Substitutions in an antibody Fv against a thioredoxin family protein

The target was a bacterial thioredoxin family protein: MNKNKLRIELLLASPPTGKCQKLLNMVESIKDEVDRDVKLDVYFAGSSNTKTPSEGYKKAVRSKRIRIPASFVNGEKFSEKKIPKKEDFINKISQY

The starting heavy and light chains, each numbered sequentially, were: VH: EVQLQQSGPDLVKPGASVKISCKTSGYIFTDDDLHWVKQSHGKSLEWIGGIDPEDGETSYNQKFKDKATMTVDKSSSTGYMELRSLTSEDSAVYYCTRNYYDIEKNQPISYWGQGTLVTVSS VL: DIQMTQTTSSLSASLGDRVTITCSASQGIKKNLNWYQQKPDGTVKLLIYYASVLQSGVPSRFSGSGSGTDYSLTISNLEPEDIATYYCQQDYGDPDTFGGGTKLEIK

Modelled complex:
Amino acid sequence: MNKNKLRIELLLASPPTGKCQKLLNMVESIKDEVDRDVKLDVYFAGSSNTKTPSEGYKKAVRSKRIRIPASFVNGEKFSEKKIPKKEDFINKISQY
Amino acid sequence: EVQLQQSGPDLVKPGASVKISCKTSGYIFTDDDLHWVKQSHGKSLEWIGGIDPEDGETSYNQKFKDKATMTVDKSSSTGYMELRSLTSEDSAVYYCTRNYYDIEKNQPISYWGQGTLVTVSS
Amino acid sequence: DIQMTQTTSSLSASLGDRVTITCSASQGIKKNLNWYQQKPDGTVKLLIYYASVLQSGVPSRFSGSGSGTDYSLTISNLEPEDIATYYCQQDYGDPDTFGGGTKLEIK
């Protein structure tokens, strides 16, 4: 079982300002701090993506109005509108 | 049309408290945070803090943590900020603001109330 | 806190002039720099976000530039309605912070 692979997806404003920039900064900090192989994919509202989003991301964006900034950990929505606390994000990561 | 209508000017004595209101209309109140900004006598603007109207969660600029208390009333779509233990340094214009990213327009949007003058004098 | 500095506190210019207002940050802010206009009556309006992107409805005579720590707002062909105080603001770090403002007067 590969516990070291982790995908974090963010849906942010284009360009990221306010909360969006702050969430991006937090996740970059977490990526630098954890001893794991983290793939960070950032999607910008109103822009085409060159990457294939997770199925959980696609479902969340398609089925309901999603508020930004939003975060997904291994395809599971973790936060929307609010910036989660750093320790809560790290705890969520540990569950994968 | 989005509007943020603030309460009228206040003249208060040192040591007292004042509570400023910000009544919103034209959008879903709980969609976005409400922020408060201080402007002292035509000087720089200072961010005081923000509150999430959905659950009342706040974040404060450390400078204002012991001075300001932000609350909301969902039923009236109104935000409040109370300033405590007033001194002359609290004399200022206070703004409520709504800042959000409009996905359909693909741009940030910033709405400001008209400002509330607070004057602290003996 | 990230300090924002506008070294020019007031500026006097003639109608039709081109003026440039500068703003510097105490650290890099990756273009997370906004420009606000405050009219004499106190009304506040976002002009430019992300250093250079013009808000809808803002005249094209307004422009912004910069990166890293150094940013500027340029107003070309100055109009009477441009009498205002202009503030830069960073939203890169917490707390959000503003420059001291530059008051623009028309002589």

All structures and binding changes described here were predicted by computation, not observed in experiments.

The first variant carried light Y49->Q, at a framework tyrosine that grazed target P15. It lost heavily to the starting sequence on predicted affinity. No reliable bound arrangement emerged, and so faint a contact did not explain so large a loss.

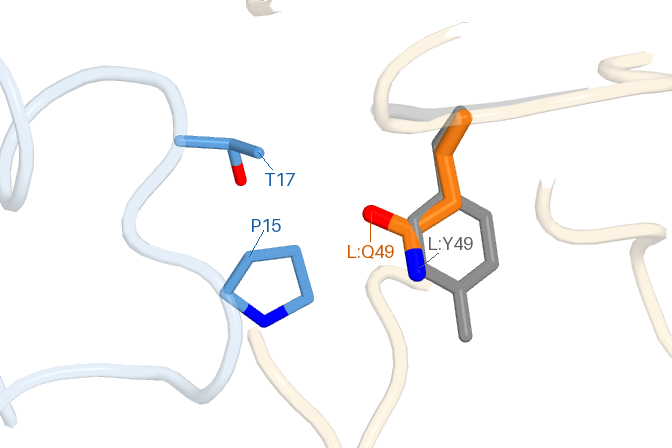
Light Y49->Q is overlaid on the earlier pose near target P15 and T17, with the old side chain gray, the new one orange and target residues blue. Dashes in these pictures mark polar contacts in a single prediction; the text goes by what most predictions agree on, which may be fewer bonds.

Light Y49->F removed only the hydroxyl from the same tyrosine beside target P15. The modelled complex was far weaker, and its geometry was uncertain. Keeping an aromatic ring there was apparently not enough.

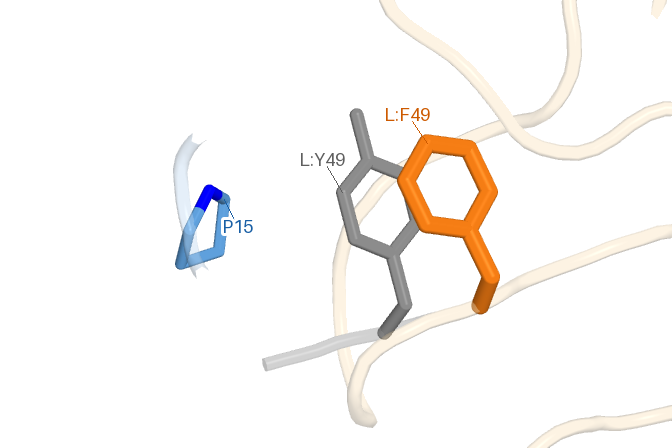
Light Y49->F is shown with target P15.

Light D91->Y replaced a CDR-L3 aspartate that lay against target G18 and hydrogen-bonded to its backbone. This binder was predicted to stick far worse than the starting sequence and could not be placed with confidence. A bulky ring probably could not fit where a short polar group had approached the backbone so closely.

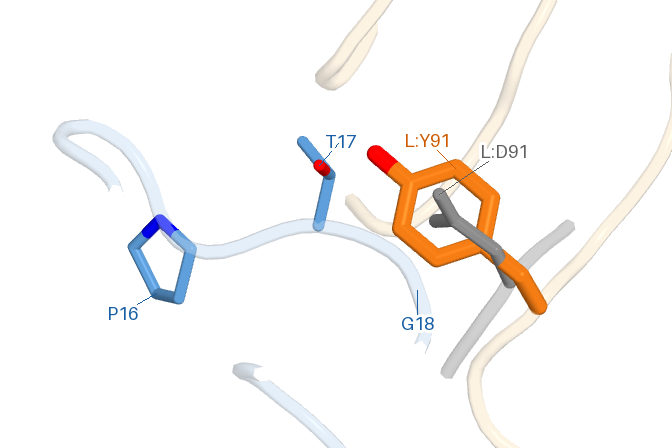
Light D91->Y is shown with target P16, T17 and G18.

Light G93->D added a carboxylate to CDR-L3, where glycine had only brushed target K22. The variant won on predicted affinity and became the parent sequence for further substitutions. The aspartate still made only glancing contact, so the gain may have come from longer-range attraction to the lysine or from a less flexible loop.

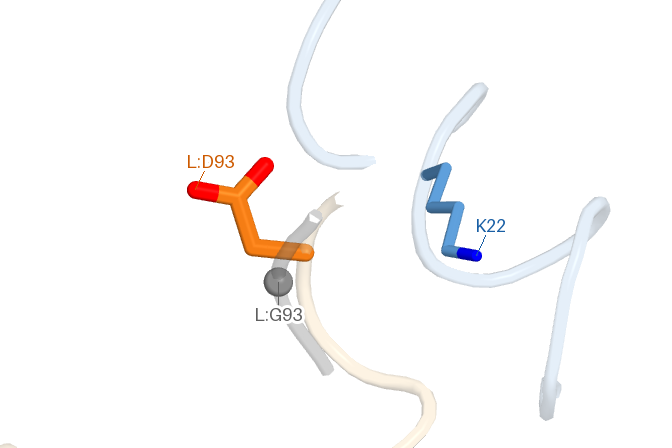
Light G93->D is shown with target K22.

Heavy D33->K reversed the charge of a CDR-H1 residue that formed a salt bridge with target K19. The computed complex was weaker than that of the parent sequence. The new lysine found no lasting partner, although heavy D52 gained packing against target K82. Losing the bridge and bringing like charges together was the likely cost.

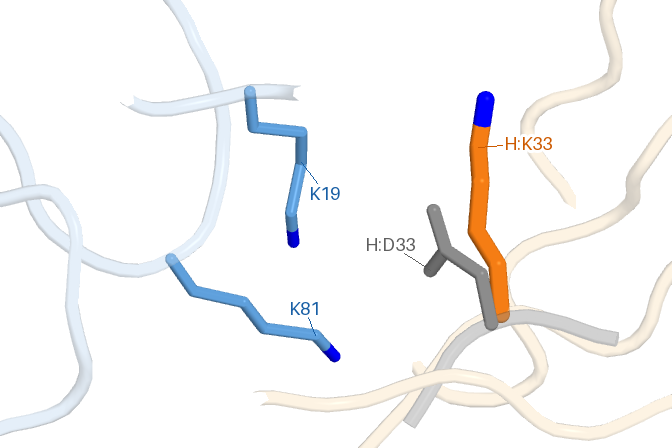
Heavy D33->K is shown with target K19 and K81.

Heavy D31->Y changed a CDR-H1 residue whose backbone hydrogen-bonded to target K81. The resulting binder was expected to hold about as well as the parent sequence. The tyrosine rested against target R67 instead, and heavy D32 gained a salt bridge with target K19, perhaps an even exchange.

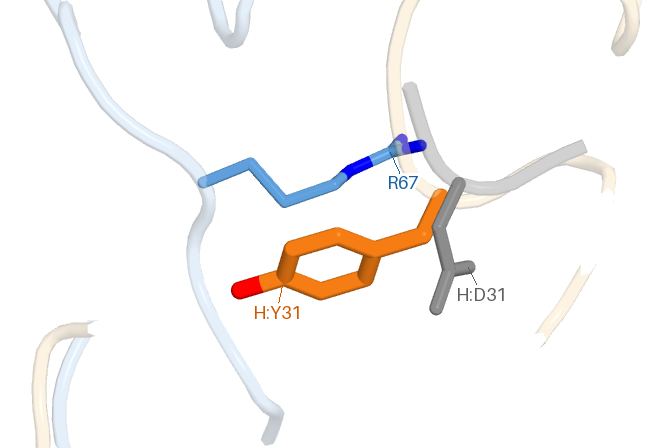
Heavy D31->Y is shown with target R67.

Light D96->L put a hydrophobic side chain in place of a CDR-L3 aspartate salt-bridged to target K22. The variant lost to the parent sequence on predicted affinity. Leucine made no persistent contact, and the binder shifted. Heavy D31, Y101 and I103 gained contacts with target R65, A45 and I66, respectively, while light Y50 and Y92 lost packing against target T17 and N25, and light D91 lost its hydrogen bond to target G18. The salt bridge seemed to help anchor the light chain.

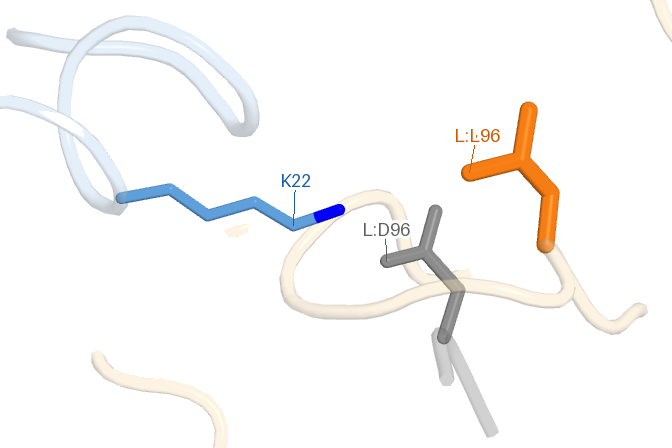
Light D96->L is shown with target K22.

Heavy P108->L altered a CDR-H3 proline that had no consistent contact with the target. The modelled complex was tighter, and the substitution joined light G93->D in the parent sequence. Leucine itself only skimmed target T17. However, heavy Y101 gained a hydrogen bond to the backbone of target S14, heavy I103 met target A45, and heavy D31 traded its bond to target K81 for a salt bridge with target R65. Removing proline's backbone constraint may have let the loop settle more favorably.

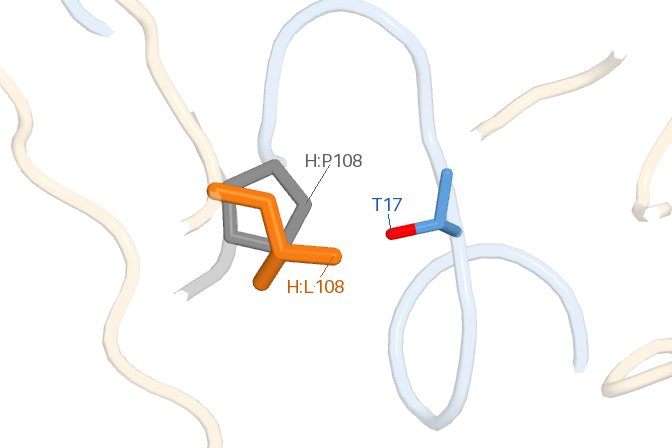
Heavy P108->L is shown with target T17.

Light Y49->S shortened the framework tyrosine, which now lightly touched target P15 and T17. The binder bearing it was predicted to stick far worse than the parent sequence. Serine kept no stable contact and may have been too short to reach, though that hardly accounted for the size of the loss.

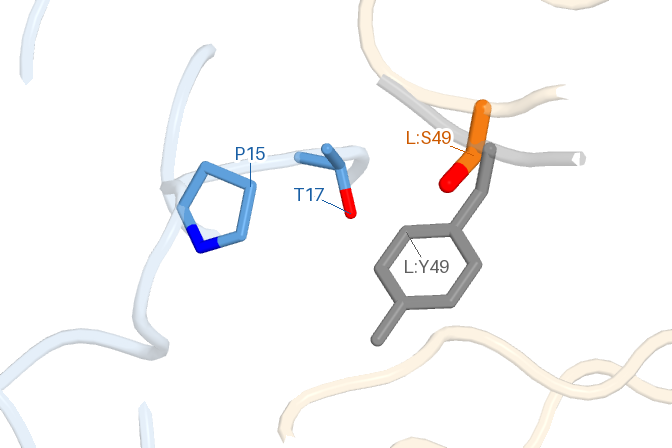
Light Y49->S is shown with target P15 and T17.

Heavy D31->T removed the carboxylate that paired with target R65. On predicted affinity, the variant roughly tied with the parent sequence. Threonine merely grazed target K81, suggesting that this salt bridge contributed little.

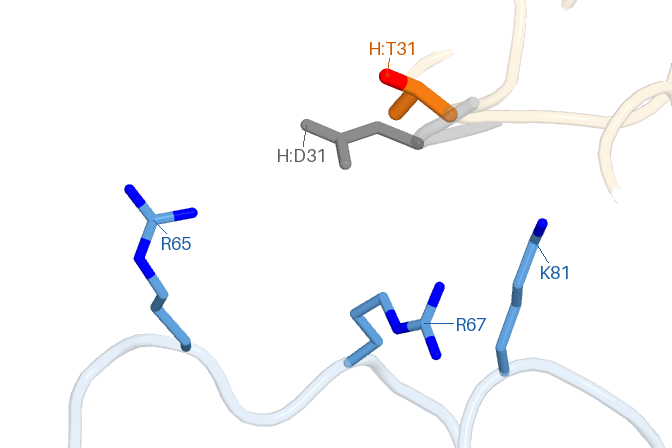
Heavy D31->T is shown with target R65, R67 and K81.

Light Y49->Q was next made in the parent sequence carrying light D93 and heavy L108, where the tyrosine brushed target P15 and T17. The computed complex was tighter, and the substitution was kept. Glutamine hydrogen-bonded to the backbone of target P16, although heavy D31 lost its bridge to target R65 and light Y50 its packing against target T17. Since the same substitution had fared very badly in the starting sequence, the intervening changes may have positioned the amide to reach the backbone. No variant showed which of them mattered.

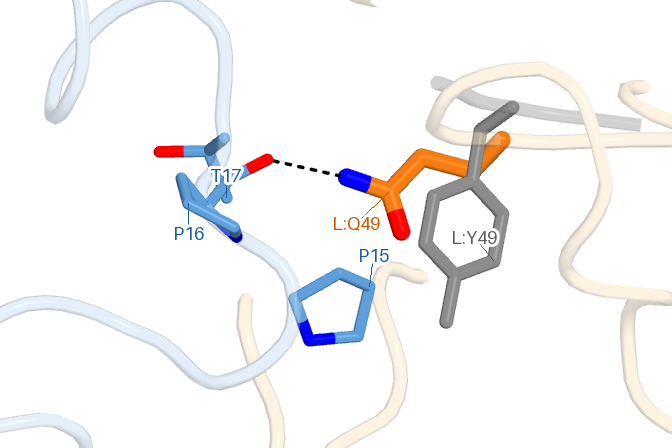
Light Y49->Q is shown with target P15, P16 and T17.

Heavy Y101->S removed a CDR-H3 ring that sat against target A13 and I68, in a residue that also hydrogen-bonded to the backbone of target S14. This binder was expected to hold far worse than the parent sequence, and no dependable pose was found. Serine probably could neither cover the hydrophobic patch nor carry its hydroxyl as far.

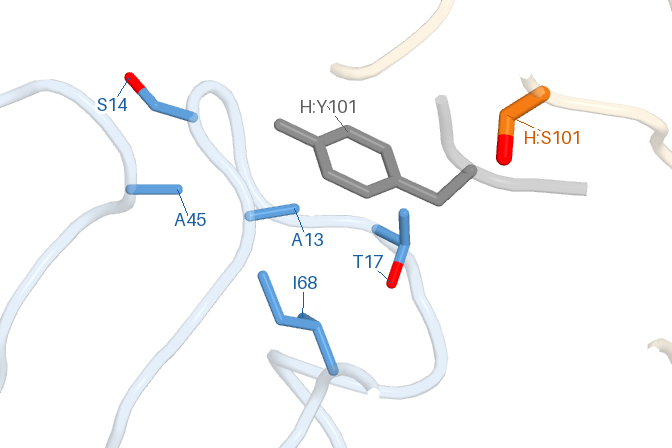
Heavy Y101->S is overlaid on the earlier pose with target A13, S14, T17, A45 and I68.

Heavy D33->E lengthened the acid paired with target K19. The variant was about level with the parent sequence in computed affinity. The salt bridge survived, which, together with the earlier lysine variant, suggested that charge mattered more than length here.

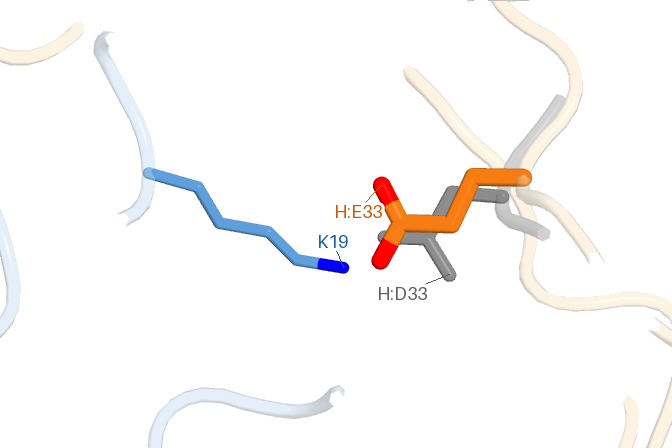
Heavy D33->E is shown with target K19.

Light Y92->W enlarged a CDR-L3 residue that packed against target Q21 and N25 and hydrogen-bonded to the latter through its own backbone. With tryptophan, the predicted complex was far weaker and had no well-defined arrangement. The double ring may have been too large to lie against this helix.

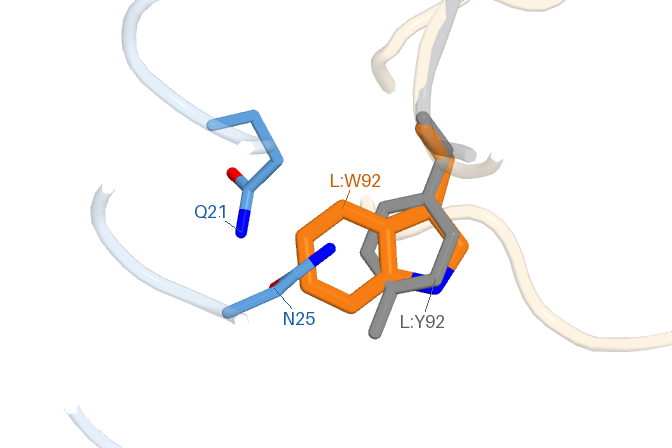
Light Y92->W is overlaid on the earlier pose with target Q21 and N25.

Light Y92->F instead took the hydroxyl off that ring beside target Q21 and N25. The binder was predicted to stick about as well as the parent sequence. Both packing contacts and the backbone hydrogen bond remained, implying that ring size mattered and the hydroxyl was dispensable.

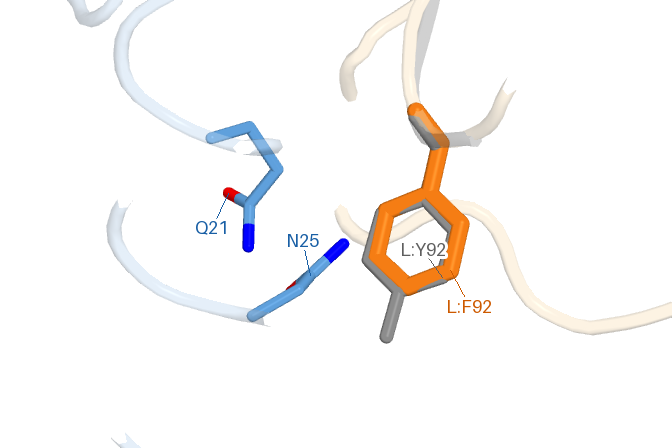
Light Y92->F is shown with target Q21 and N25.

Heavy N106->H changed a CDR-H3 residue in marginal contact with target S14, P15 and A45. The variant essentially tied with the parent sequence on modelled affinity. Histidine hydrogen-bonded to the backbone of target S14 and packed against target S14 and G46. Why these added contacts brought no clear gain was not evident.

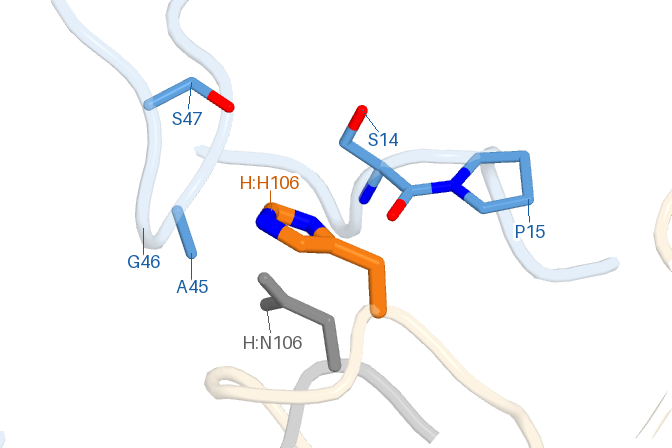
Heavy N106->H is shown with target S14, P15, A45, G46 and S47.

Heavy E54->T removed a CDR-H2 acid that formed a salt bridge with target K81. The predicted strength of the complex was little different. Threonine scarcely reached the lysine, but heavy D52 also paired with it and may have made the glutamate redundant.

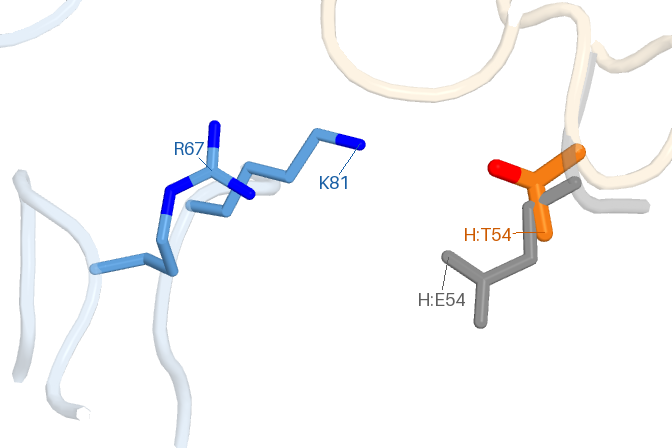
Heavy E54->T is shown with target R67 and K81.

Light V53->W enlarged a CDR-L2 side chain resting on target P15. This binder was expected to hold about as well as the parent sequence. Tryptophan rested on the same proline and found no new partner, so its extra bulk probably faced solvent.

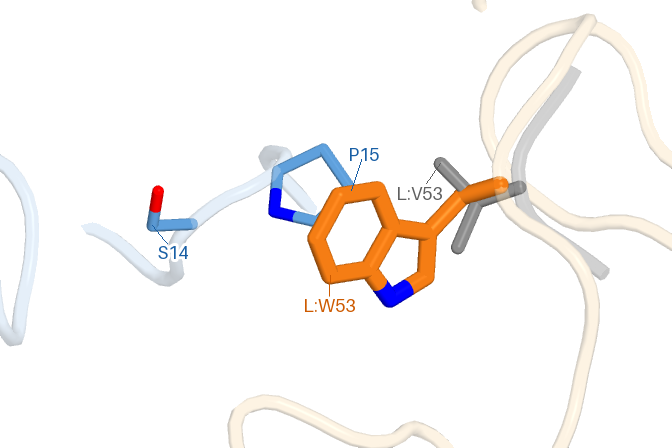
Light V53->W is shown with target S14 and P15.

The best design overall combined light G93->D, heavy P108->L and light Y49->Q, and was predicted to bind far better than the starting sequence: VH: EVQLQQSGPDLVKPGASVKISCKTSGYIFTDDDLHWVKQSHGKSLEWIGGIDPEDGETSYNQKFKDKATMTVDKSSSTGYMELRSLTSEDSAVYYCTRNYYDIEKNQLISYWGQGTLVTVSS VL: DIQMTQTTSSLSASLGDRVTITCSASQGIKKNLNWYQQKPDGTVKLLIQYASVLQSGVPSRFSGSGSGTDYSLTISNLEPEDIATYYCQQDYDDPDTFGGGTKLEIK

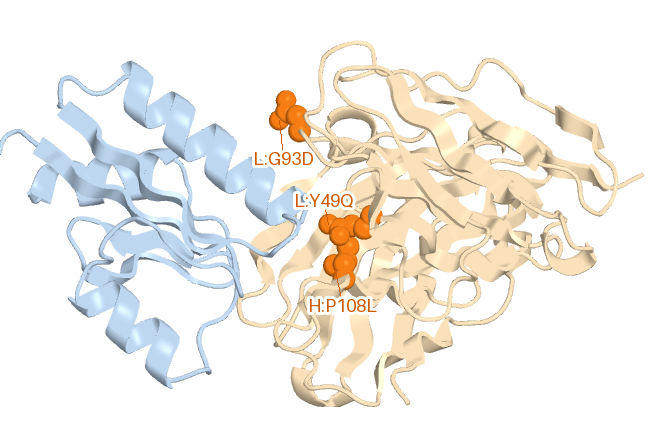
The final complex is shown with the target pale blue, the binder pale orange and the side chains that differ from the start as orange spheres.

The predictions favored a binder that met this target's lysines with acids. Target K19 was served by aspartate or glutamate at heavy 33, and target K22 by light D94 and D96, with light D93 a helpful neighbor. Heavy D52, E54, D55 and E57 surrounded target K81 and K82, although heavy E54 could be spared. The favored packing residues were heavy Y101, beside heavy I103 on the patch formed by target A13, A45 and I68, and tyrosine or phenylalanine at light 92 against target Q21 and N25.

The predictions also favored hydrogen bonds to the target backbone from light D91 and Q49, and leucine over proline at heavy 108. Glutamine at light 49 helped only in the sequence that already held light D93 and heavy L108. The changes to avoid were lysine at heavy 33, leucine in place of the acid at light 96, extra ring bulk at light 91 or 92, serine at heavy 101, and serine or phenylalanine at light 49.